A nanobody against a bacterial plasmid stabilization protein

The surface this nanobody covered was a largely helical face of a bacterial plasmid stabilization protein, where aromatic and aliphatic side chains lay among polar ones. Every structure and binding outcome here was computed, and none was measured.

Target: MNIEFTKRFRKEFHQLANIGNLAVLVNNAIENILTAKTVSEIKNLKKMTGYKDYYRIRVGSYRIGVKIVNSTVIFSVFDHRKDIYKRFP

Starting nanobody: QVQLVESGGGLVQAGGSLRLSCTASGYIISHFVHAWYRQAPGKERELVAAIISNVFPDYADSVKGRFTISRDNTKNTVSLQMDSLKPEDTAVYYCNAILQLPGEPEANDFWGQGTQVTVSS

Residues are numbered sequentially along each chain, without an antibody numbering scheme. At the start, the binder's CDR2 lay against target F5, F9, R10, F13, H14, N27, I30, E31 and L34. CDR1 met target A23 and V24, CDR3 reached G20, N21 and V24, and the binder's framework R71 formed a salt bridge with target E31. Each mutant was made from the current lead, initially this design, and compared with it. All edits were to the binder.

The first mutant carried F56L in CDR2, and in silico its affinity declined. The phenylalanine had nestled among target F5, F9, R10 and F13, whereas the leucine mutant could not be placed reliably. In this setting, the smaller side chain may have fitted the aromatic cluster less well.

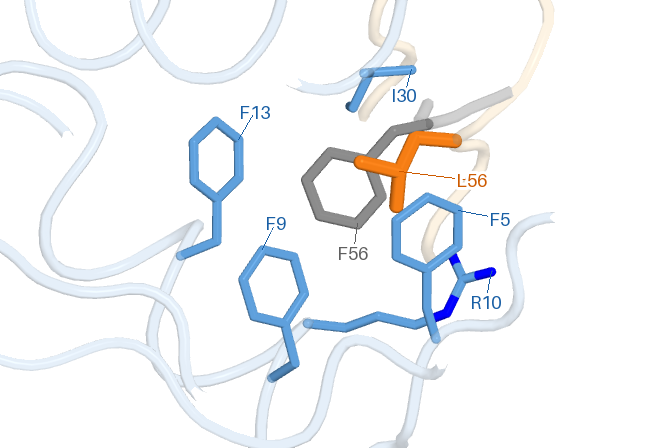
F56L beside target F5, F9, R10, F13 and I30, with the old side chain gray, the new one orange and target residues blue. Throughout, dashed lines are the polar contacts of just the one model drawn; the text counts only contacts that most of the models share.

The next combined S30Q in CDR1 with F56W, which, from what the model said, likely diminished binding. Binder S30 had only grazed target N27 and E31. Both replacements added bulk, but no dependable complex emerged, and neither could be blamed individually.

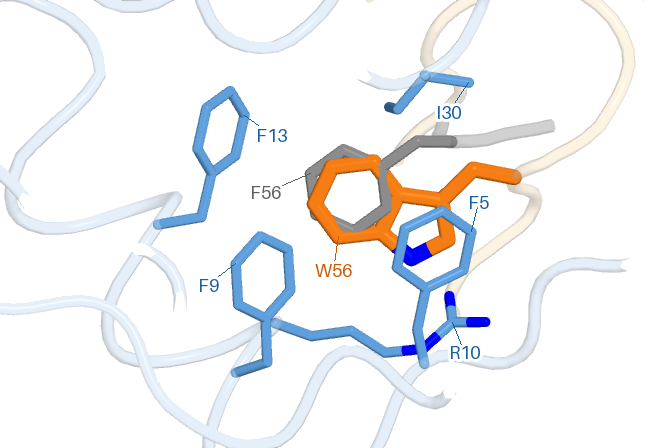
F56W near target F5, F9, R10, F13 and I30.

I98T with A107T, both in CDR3, seemed not to matter for predicted binding. Binder T98 kept target V24 but lost G20, and T107 still met N21. Elsewhere, binder D61 gained a hydrogen bond to target H14, while binder V55 left target L34. The lead was unchanged.

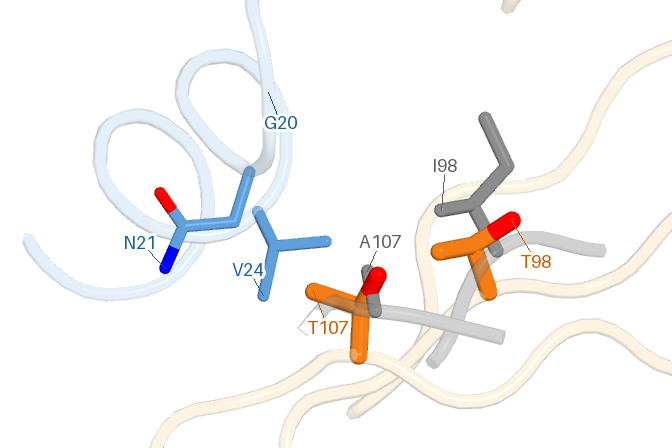
I98T and A107T with target G20, N21 and V24.

S53D in CDR2 was predicted to reduce affinity sharply. The serine had hydrogen-bonded to target E31, made a backbone hydrogen bond with N27 and rested against I30. The mutant's position was uncertain, but a carboxylate beside the acidic E31 would plausibly be repelled.

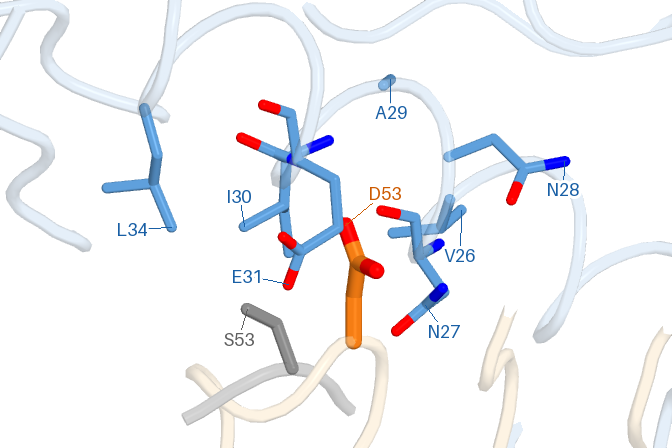
S53D laid onto the earlier design's pose, near target N27, I30 and E31.

S53R with N54S rendered the binder far less potent in the prediction, with no convincing arrangement on the target. Binder N54 had made no lasting contact. Arginine might have complemented target E31 in charge, yet may have been too long for the serine's site, though the pairing left the cause open.

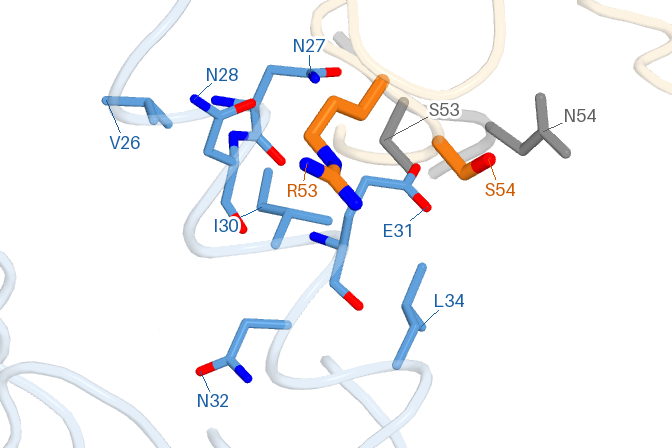
S53R and N54S laid onto the earlier design's pose, near target N27, I30 and E31.

The computed effect of I52Y with S53L was neutral. Binder I52 had touched target F13 and N27, while the tyrosine met F5, R10, F13 and H14, hydrogen-bonding to H14. Binder L53 lay against target F5, F13, N27 and I30, without the serine's hydrogen bonds. The nanobody sat differently, so this said little about room in the original arrangement, and the edits were not kept.

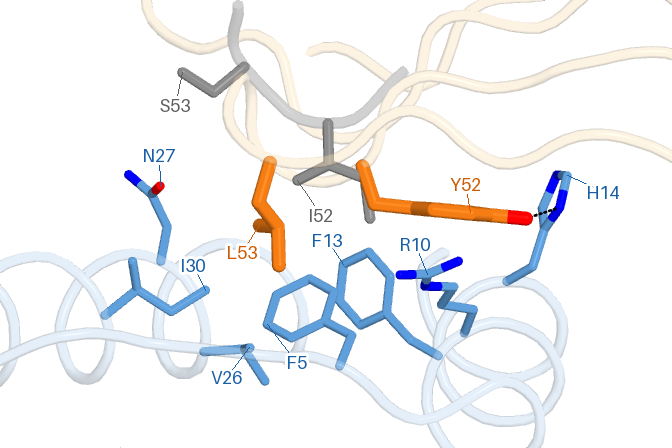
I52Y and S53L, with the old binder laid onto the new pose, near target F5, R10, F13, H14, N27 and I30.

With S30T, modelled affinity was on par with the current lead. Threonine skimmed target N27 and E31 just as serine had, so its extra methyl apparently found little to do. Binder V55 lost target L34, and the serine stayed.

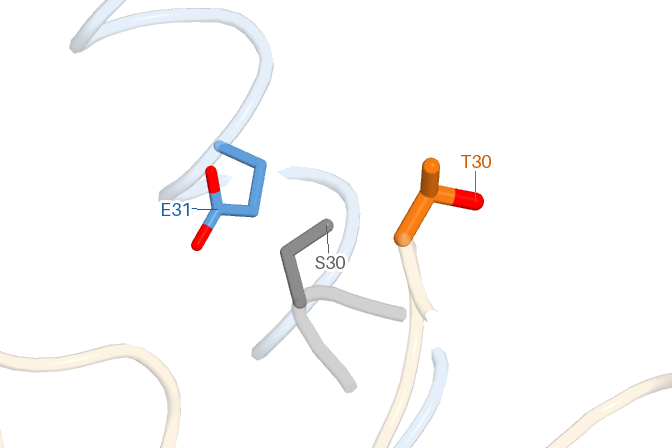
S30T beside target E31.

According to the model, S53G likely weakened binding, and no settled complex was found. Glycine removed the side chain that had met target I30 and E31, and it may also have loosened the loop.

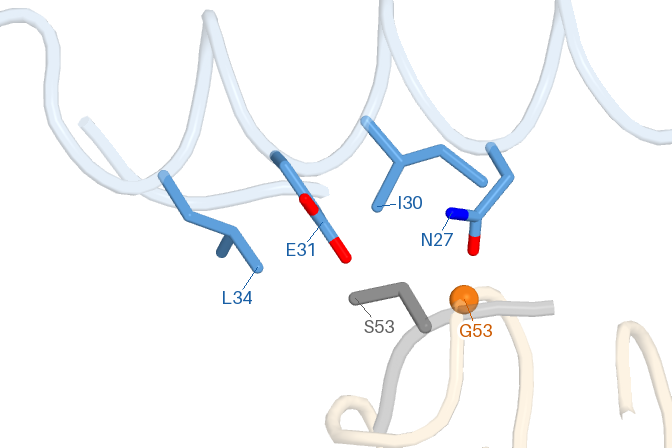
S53G with target N27, I30, E31 and L34.

S53P appeared to make no difference to predicted binding. Proline touched only target N27, giving up the serine's hydrogen bonds. However, binder H31 gained a backbone hydrogen bond with N27, and binder N54 replaced V55 against target L34. The serine's bonds were thus dispensable here, perhaps because neighbors compensated, but the lead stood.

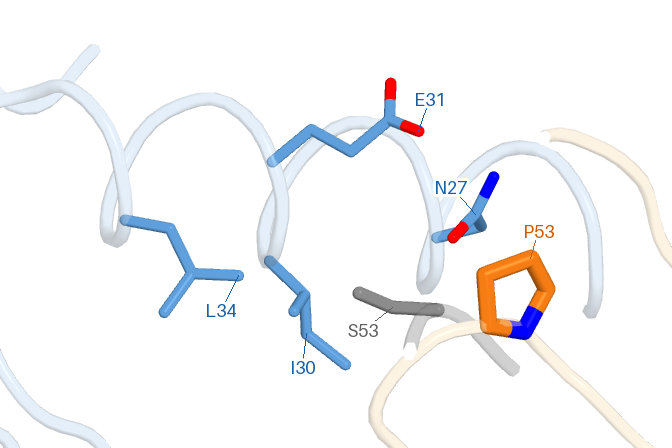
S53P with target N27, I30, E31 and L34.

V33A in CDR1 came out as strongly affinity-reducing in the calculation. Valine had covered A23 and V24 on the target helix, and the alanine mutant found no clear seat. Trimming its methyl groups probably left a gap over this small hydrophobic patch.

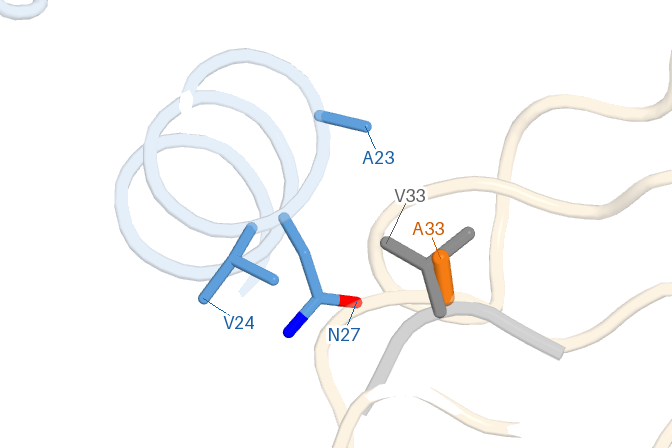
V33A laid onto the earlier design's pose, near target A23, V24 and N27.

S30K with S53K made the binder less potent, as modelled. Both serines had been near target E31, yet the lysines yielded no trustworthy complex. Opposite charge alone was apparently insufficient, although the two edits could not be separated.

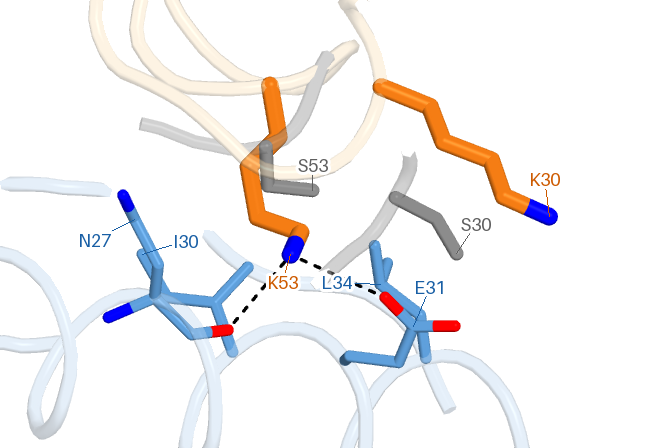
S30K and S53K with target N27, I30, E31 and L34.

The predicted effect of S53A was unfavorable, and the binder's placement was again doubtful. Alanine lacked the hydroxyl that could bond to target E31. Given the proline result, it may have suffered from offering neither that group nor a ring to constrain the loop.

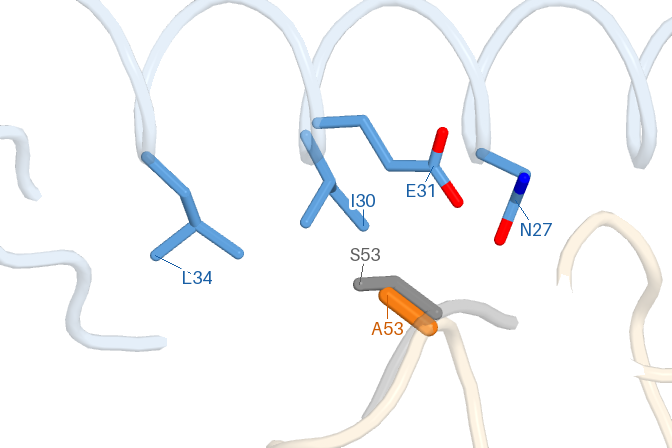
S53A with target N27, I30, E31 and L34.

With D109H in CDR3, affinity in silico improved greatly. The aspartate had no regular partner on the target, and histidine merely brushed G20. So slight a contact did not explain the gain, though losing a negative charge or reshaping the loop might have contributed. This mutant became the current lead.

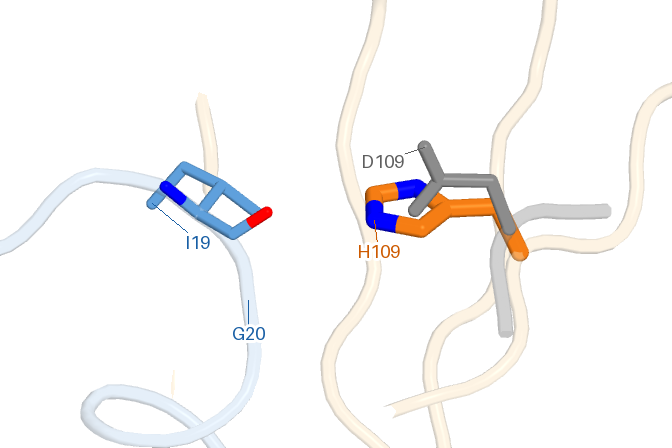
D109H near target I19 and G20.

P57D in CDR2, the model suggested, likely had no effect on binding. Proline had skimmed target R10, and aspartate made a backbone hydrogen bond with it. Binder H31 gained hydrogen bonds with target N27 and E31. Against that, binder I52 lost target V26, binder P105 lost its bond to target N21, and the R71 salt bridge disappeared. The changes may have cancelled, and the edit was dropped.

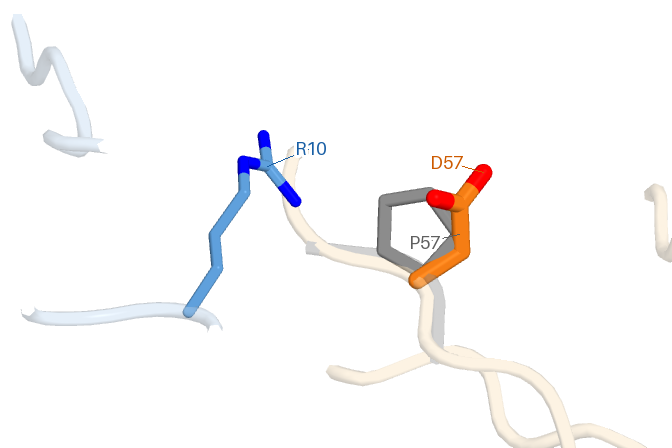
P57D beside target R10.

F56L with Y59V, both in CDR2, seemed to help predicted binding. Binder L56 kept target F5 and F13, exchanged F9 and R10 for Q15 and I30, and made a backbone hydrogen bond with Q15. Position 59 went from grazing target H14 to grazing L16. F56L had fared worse alone, so its value presumably depended on H109, V59 or both. The pair joined D109H in the current lead.

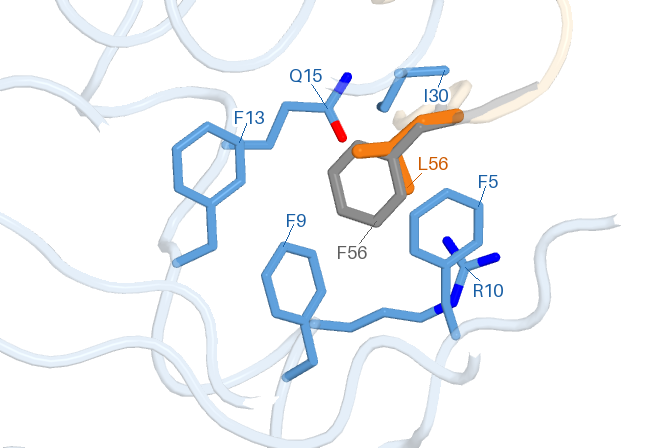
F56L with target F5, F9, R10, F13, Q15 and I30.

I52L was computed to be affinity-enhancing. Leucine retained the isoleucine's contacts with target F13, Q15, A23, V26 and N27, and added I30. Binder S53 also settled against target E31, and binder V55 against L34. Moving the branch one carbon outward probably suited this mostly hydrophobic hollow better, and the edit was carried forward.

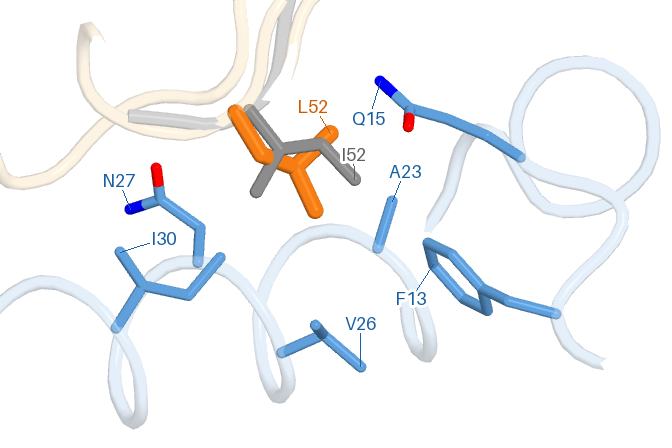
I52L among target F13, Q15, A23, V26, N27 and I30.

S53L with L99P in CDR3 left the binder much less potent by prediction, with no credible binding arrangement. Leucine could not reproduce the serine's side-chain hydrogen bond, while proline, replacing a residue that hardly reached target V24, may have distorted CDR3. S53L had been tolerated alongside I52Y in another orientation, so either edit could have been responsible.

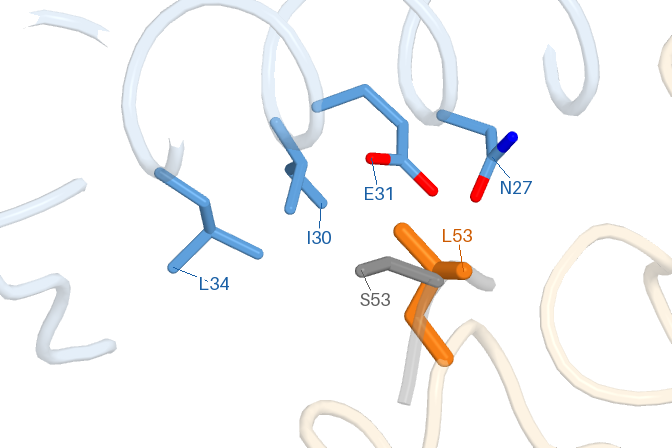
S53L with target N27, I30, E31 and L34.

The modelled effect of D58N in CDR2 was strongly unfavorable. Aspartate had lain against target Q15 and L16, whereas asparagine hydrogen-bonded to the backbone of R10, and the nanobody shifted. Binder S53 gained a hydrogen bond to target N27, but binder L47, A50 and L52 lost target L16, I19 and Q15, respectively. The new bonds apparently did not repay that lost packing.

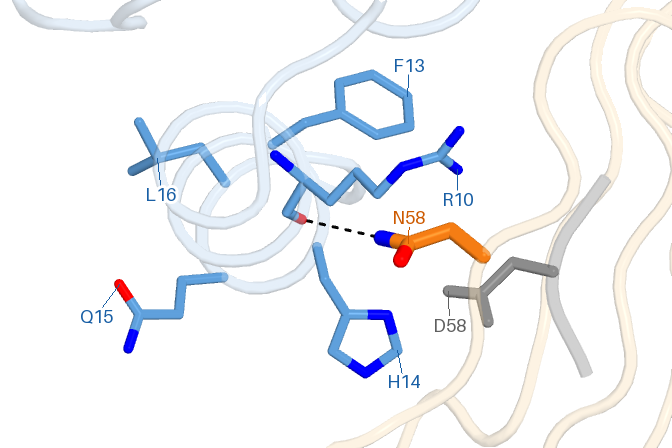
D58N with target R10, F13, H14, Q15 and L16.

The best design overall therefore carried I52L, F56L, Y59V and D109H. Its predicted binding was far better than the start's, and its interface was modelled with confidence.

Final nanobody: QVQLVESGGGLVQAGGSLRLSCTASGYIISHFVHAWYRQAPGKERELVAAILSNVLPDVADSVKGRFTISRDNTKNTVSLQMDSLKPEDTAVYYCNAILQLPGEPEANHFWGQGTQVTVSS

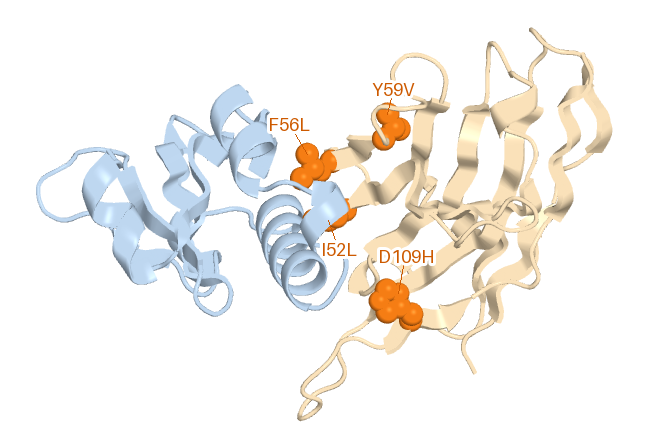
The whole final complex, with the target pale blue, the binder pale orange and side chains that differ from the start as orange spheres.

For this target, the predictions favored a CDR2 fitted closely to the hydrophobic surface around target F5, F13, V26, I30 and L34. Binder positions 52 and 56 carried much of that fit, with V55 alongside. Leucine suited 52, and suited 56 in the company of V59 and H109. The models also preferred valine to alanine at binder 33, over target A23 and V24, and aspartate to asparagine at binder 58, beside target Q15 and L16. Histidine was strongly favored over aspartate at binder 109, despite little direct contact.

Along the polar edge, the favored design placed the small S53 by target N27 and E31, paired R71 with E31, and brought CDR3 against N21. Proline was tolerated at 53 in the starting design, but the predictions argued against glycine, alanine or aspartate there, and gave no support to long basic side chains. They also discouraged trading the packing around target Q15, L16 and I19 for new hydrogen bonds.